The target is the transcription termination/antitermination protein NusG from Roseobacteraceae: MTTSISTDLQNTARCPDSWFAAQLRPNMNLIAERNLARQGFETFNPARLETRRNRGRLRTEARRLFPGYVFVRFNSAGPGWEAINSTRGVIRLVTGPAAVPQALPLAFMAELFRRCDGTGLLHPDPSLKQGDAVRISHGPFSGILSRIAEMDTQERVHLLIHIMGRKVRTAVPRSAVHKVTQAVPA

The starting design is a 70-residue minibinder: MTKEEFAKYIREDGGALLVELFLDYIKEERKKTGDYDKPLKEIAGMDEEEFLDKGYEIYLKKYPEEKENQ

Backbone model:
């Protein structure tokens, strides 16, 4: 229960940094991220593995979740963040009224970080396991409720789907399923 | 699913469904409008309740059968 004590100290002592979005110039992601890092800003640019069939073979490529953007951590109440807007490769921070940067929701950023590795690659929900009830979100079986029959070390899950009274085993990327808490018959 | 049940599920799930719903939402809004700023600006500045409310709206659009169950 040590986290409760740490939480109390955080709540009473500090105004924490938040995450903001910065729009990048086309094809300047690496330059912008490097320049922001040199200025001392922490950046985060999440990507997801996507598996596509190409000439009968599966190919997996990393694709950025937010093309043309990067997330940047800073305290908007402190000095120095305005330099982001003049950084090479950066068009501008995403702002609200009166050109004030607006923080992204904590729940949104926390989940992205929880699911990413150290290179910013979003992997499937780490809580997924054999027997979990899931809903399929992509592909020809989208919308179907099923249970995970087997976890694959190659970032896929194997599902048993009932089609015309038969159980059919199919493999989908982990990113194509979402865990559900509703009862799903085995 | 009611909004209250959705909120309970999101808290128990740790937000995974909510993030996937918003990723789909952002992708669809970019395709529809061509405006990369708009969906991020809409999400930026939301508090927890606003984020959850928007997520529920997106959820019902993606799974229209859940509207009939309310």

The site on NusG has a hydrophobic stretch, including Leu65, Phe66, Tyr69, Leu104, Pro105 and Phe108, and a polar one, including Arg48, Glu111, Arg115, Arg135 and His178. All structures and binding effects here are computed, with none measured. Each variant is made from the best design so far, called the parent, and compared with it.

Binder Glu20, in helix 2, forms salt bridges with target Arg48 and Arg115. Would E20Y be expected to raise or lower binding? Lower it, most likely. The variant has no reliable pose, perhaps because neutral tyrosine cannot balance the two arginines.

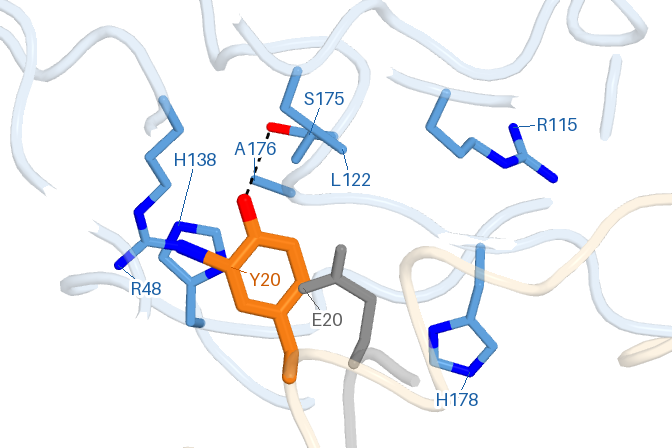
E20Y near target Arg48 and Arg115, with the old side chain gray, the new one orange and target residues blue. Each close-up shows one of several predicted models, with close polar atoms joined by dashes; the discussion ignores those that don't recur across predictions.

Binder Ile43, in helix 3, rests against target Leu104 and Pro105. What would happen with I43R? Binding is predicted to weaken greatly. No dependable complex emerges, plausibly because burying a charge against nonpolar side chains is costly.

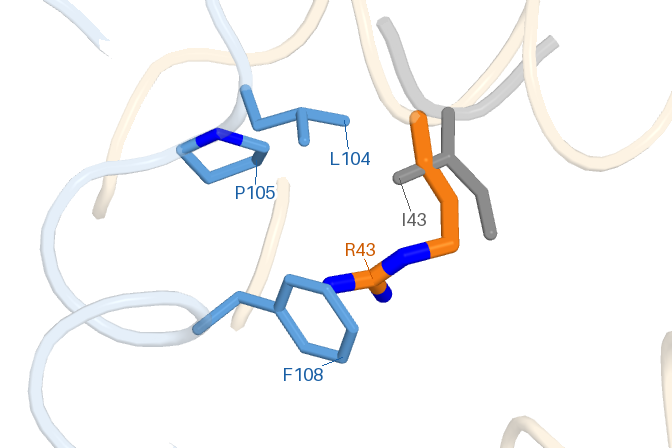
I43R with target Leu104, Pro105 and Phe108.

Binder Glu65, in helix 5, pairs with target Arg135. Might the E65R variant be expected to bind more poorly? No; predicted binding is similar. The pose shifts, the new arginine hydrogen-bonds to the backbone of target Ser142, and packing is added elsewhere, possibly offsetting the lost salt bridge. The parent stays.

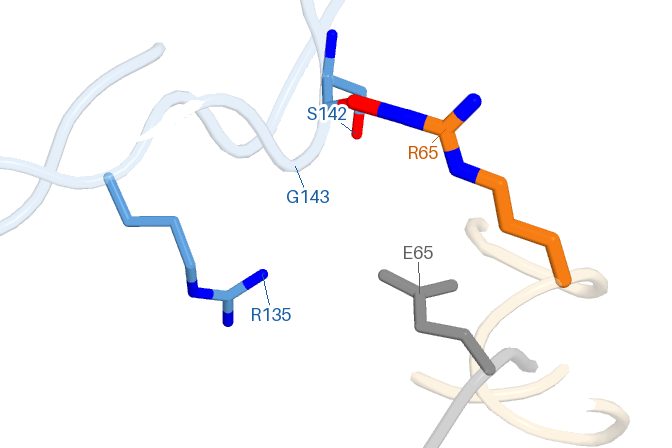
E65R with target Arg135, Ser142 and Gly143.

Binder Tyr9, in helix 1, touches target Lys179 and Thr181 and hydrogen-bonds to the Lys179 backbone, while Glu20 holds its two arginines. Would Y9A/E20S be expected to raise or lower binding? Lower it sharply, most likely. The pose becomes uncertain. An aromatic ring and a charge disappear together, so neither loss can be singled out.

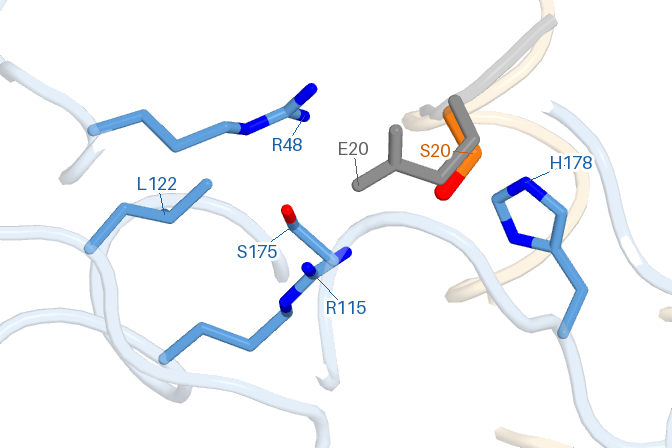
E20S, laid onto the parent's pose, with target Arg48 and Arg115.

Binder Leu23, in helix 2, meets target Leu65 and Phe66; binder Phe51, in helix 4, meets Pro105, Ala107 and Phe108. What would L23M/F51M do? Predicted binding is much weaker, and no convincing pose is found. Methionine is hydrophobic but flexible, and may fit one or both places less snugly.

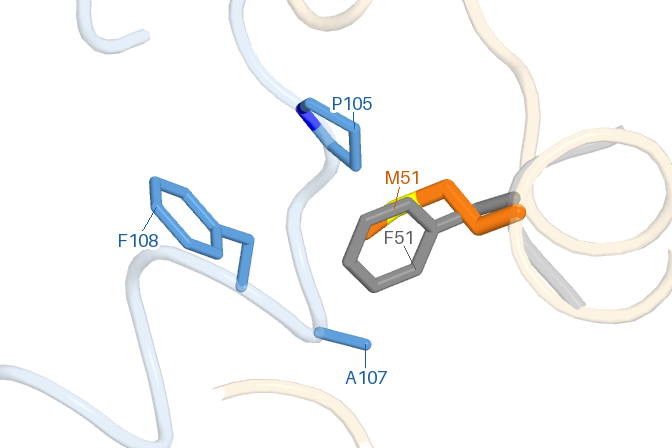
F51M, laid onto the parent's pose, with target Pro105, Ala107 and Phe108.

Binder Gly45, in a loop, makes a backbone-to-backbone hydrogen bond with target Ala103. Might the G45L variant be expected to bind more poorly? Yes, poorer binding is expected, with no trustworthy pose. Glycine reaches backbone angles that leucine disfavors, and this loop may need them.

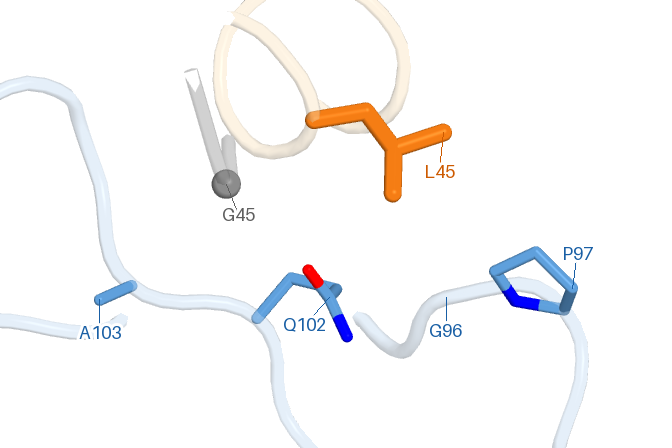
G45L with target Gln102 and Ala103.

Binder Val19, in helix 2, lies against target Glu111 and Leu112. Would V19L be expected to raise or lower binding? Raise it greatly, most likely. Leucine keeps both contacts and reaches target Phe108, while binder Glu66 gains a hydrogen bond to target Gln182. The longer side chain probably fills hydrophobic space that valine leaves open. This variant becomes the parent.

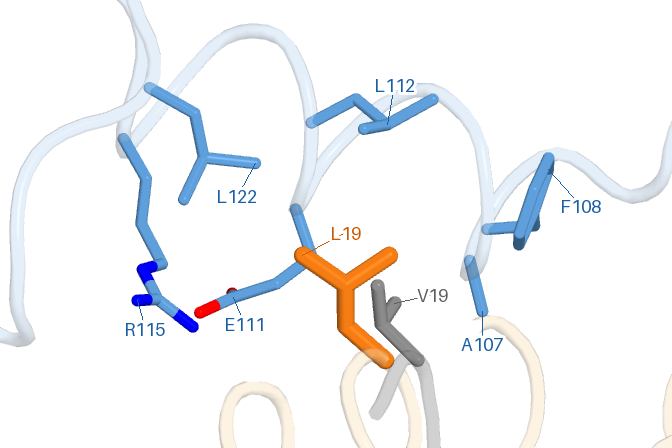
V19L with target Phe108, Glu111 and Leu112.

Binder Leu23 still sits against target Leu65 and Phe66. Suppose L23F were introduced: what then? Binding is predicted to weaken severely. The variant cannot be placed with confidence, suggesting that a rigid ring is the wrong size or shape here.

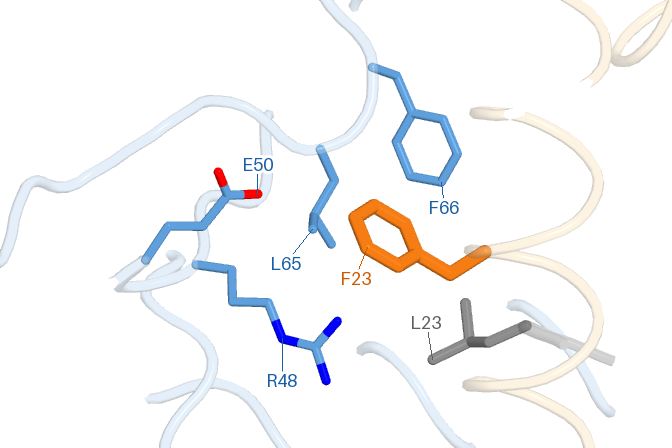
L23F with target Leu65 and Phe66.

Binder Leu17, in helix 2, only grazes target His178, and binder Leu40, in helix 3, leans on target Tyr69. Might the L17F/L40A variant be expected to bind more poorly? Yes, far poorer binding is expected, and the pose is unresolved. Alanine may leave a hollow beside Tyr69, though this pair cannot separate the two effects.

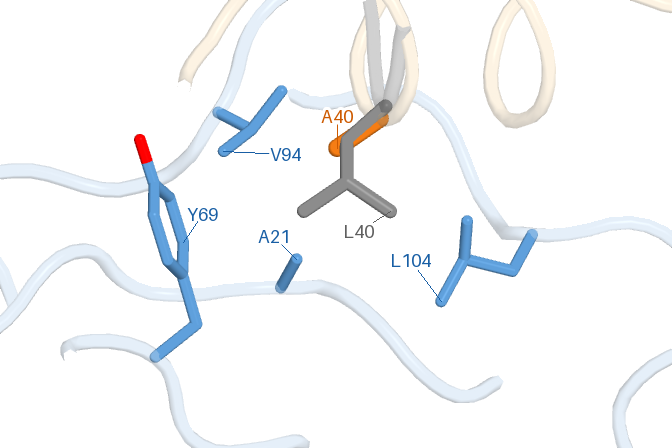
L40A, laid onto the parent's pose, with target Tyr69, Val94 and Leu104.

Binder Ala16, in helix 2, touches target Asp125 and hydrogen-bonds through its backbone to Glu111; Leu23 contacts target Leu65 and Phe66. Would A16K/L23R be expected to raise or lower binding? Lower it steeply, most likely. No firm pose results. Lysine near target Arg114 and Arg115, arginine on a hydrophobic patch, or both could be responsible.

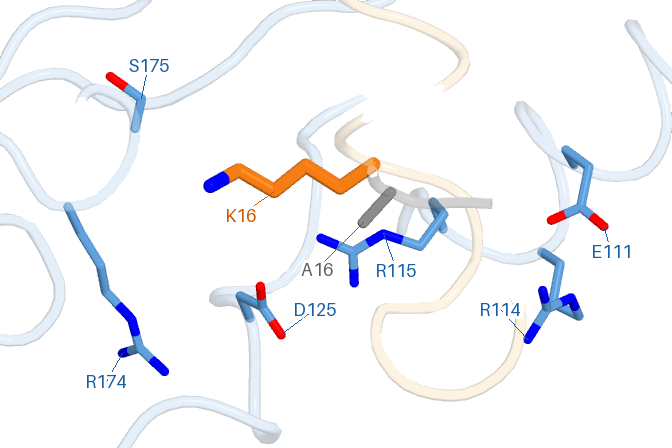
A16K with target Glu111, Arg114, Arg115 and Asp125.

Binder Tyr59, in helix 4, just brushes target Gln182. What would happen with Y59T? Binding is predicted to weaken. Threonine makes no lasting target contact, the pose shifts, and binder Ala16 loses target Glu111 and Asp125. The tyrosine's own faint contact hardly explains this, so its role may be indirect.

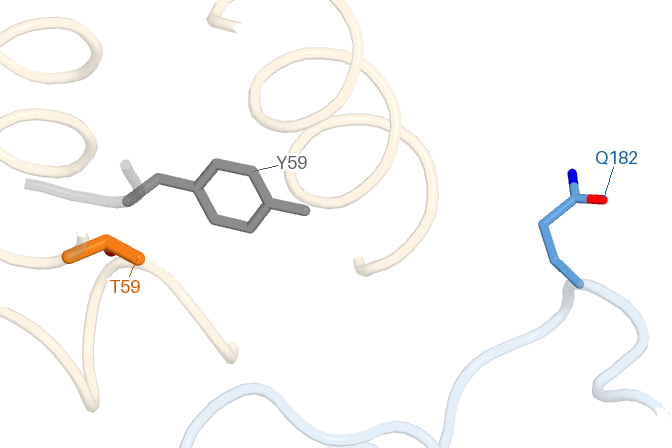
Y59T with target Gln182.

Binder Gly15, in helix 2, scarcely reaches target Glu111, while Leu19 contacts Phe108, Glu111 and Leu112. Might the G15L/L19S variant be expected to bind more poorly? Yes, much poorer binding is expected. In a shifted pose, both new residues touch Glu111 and serine hydrogen-bonds to target Arg115, but position 19 loses Phe108 and Leu112. That lost packing is a plausible cause, although Leu15 may contribute.

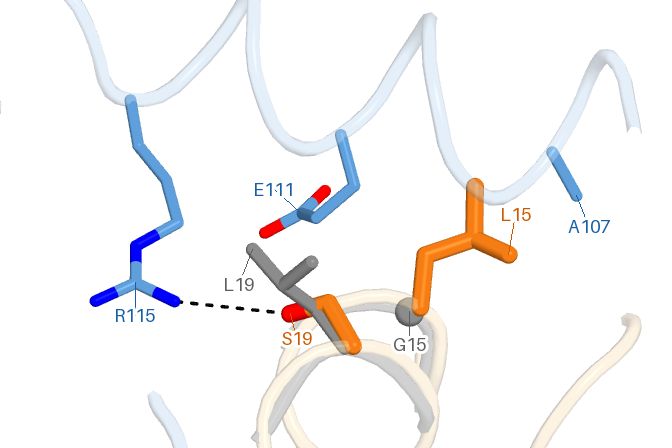
G15L/L19S, with the parent laid onto the new pose, beside target Ala107, Glu111 and Arg115.

Binder Ala16 has its backbone bond to target Glu111 and its contact with Asp125. Would A16S be expected to raise or lower binding? Raise it, most likely. Serine keeps both and adds hydrogen bonds to target Glu111, Arg114, Arg115 and Asp125. A small hydroxyl that both donates and accepts seems to suit these mixed charges. The mutation joins V19L in the parent.

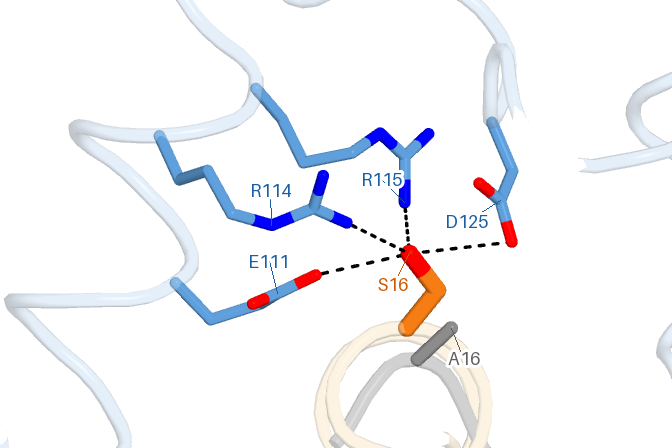
A16S with target Glu111, Arg114, Arg115 and Asp125.

Binder Glu20 now touches target His178 as well as bridging Arg48 and Arg115. Suppose E20L were introduced: how would predicted binding respond? It would probably fall sharply, with no credible pose. Like tyrosine and serine, leucine lacks the negative charge these arginines appear to need.

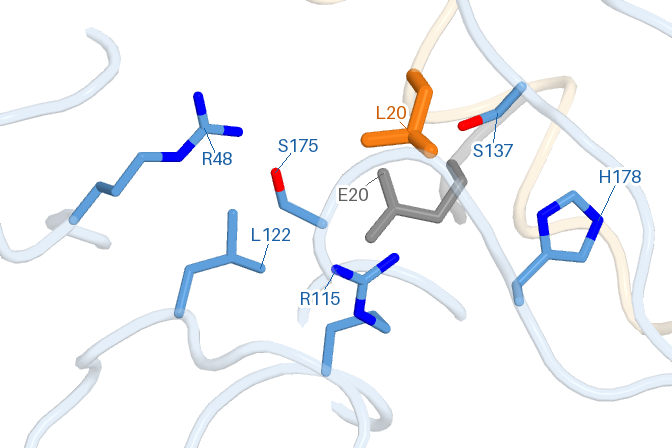
E20L with target Arg48, Arg115 and His178.

Binder Tyr9 contacts target Lys179 and Thr181, with its hydrogen bond to the Lys179 backbone, and Leu17 touches target His178. Might the Y9F/L17F variant be expected to bind more poorly? No; it is predicted to bind better. The pose shifts: Phe9 meets target Arg135 and His178, Phe17 meets Ser137 and His178, and binder Met1 reaches Ser137 and Ser142. The rings may cover this surface better, though neither earns the credit alone. Both are carried forward. The result also points to L40A as the likelier problem in L17F/L40A.

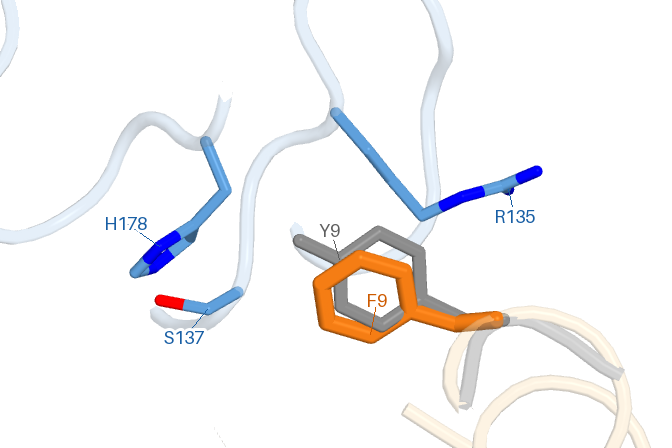
Y9F, with the parent laid onto the new pose, beside target Arg135, Ser137 and His178.

Binder Phe17 lies on target Ser137 and His178, and binder Phe22, also in helix 2, on target Phe108. Would F17Y/F22L be expected to raise or lower binding? Neither; predicted binding is about the same. Both replacements keep those partners, which may explain the tolerance, while gains and losses elsewhere seem to cancel. The parent stays.

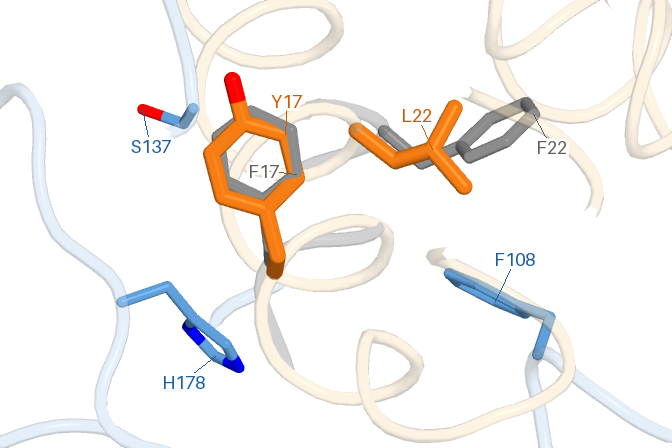
F17Y/F22L with target Phe108, Ser137 and His178.

The best design carries Y9F/A16S/L17F/V19L and is predicted to bind far better than the start, with a confidently modelled interface: MTKEEFAKFIREDGGSFLLELFLDYIKEERKKTGDYDKPLKEIAGMDEEEFLDKGYEIYLKKYPEEKENQ

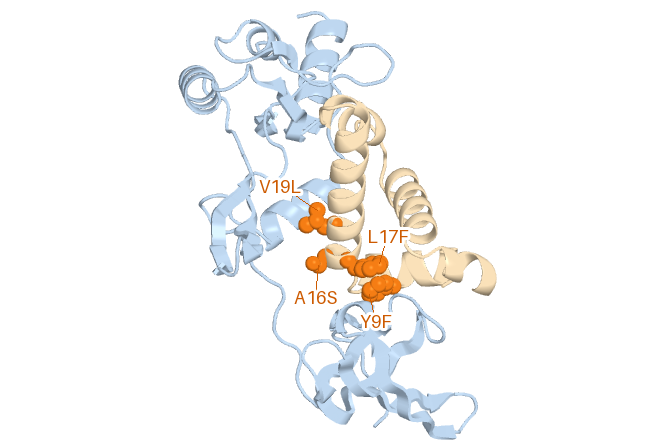
The final complex, with the target pale blue, the binder pale orange and the changed side chains as orange spheres.

The predictions favor a binder that covers NusG's hydrophobic stretch with well-fitted nonpolar side chains: Leu19 against target Phe108 and Leu112, Leu23 against Leu65 and Phe66, and Ile43 against Leu104 and Pro105. Binder Leu40 and Phe51 also look worth keeping, though each is changed only in a pair.

On the polar side, they favor binder Glu20 between target Arg48 and Arg115, a small hydrogen-bonding serine at binder position 16, and aromatic rings at 9 and 17 near target His178. Binder Gly45 and Tyr59 are best retained, while positions 22 and 65 appear more forgiving. The predictions argue against removing the charge at 20, putting a ring at 23, shrinking 19 or 40, and placing arginine against the target's hydrophobic surface.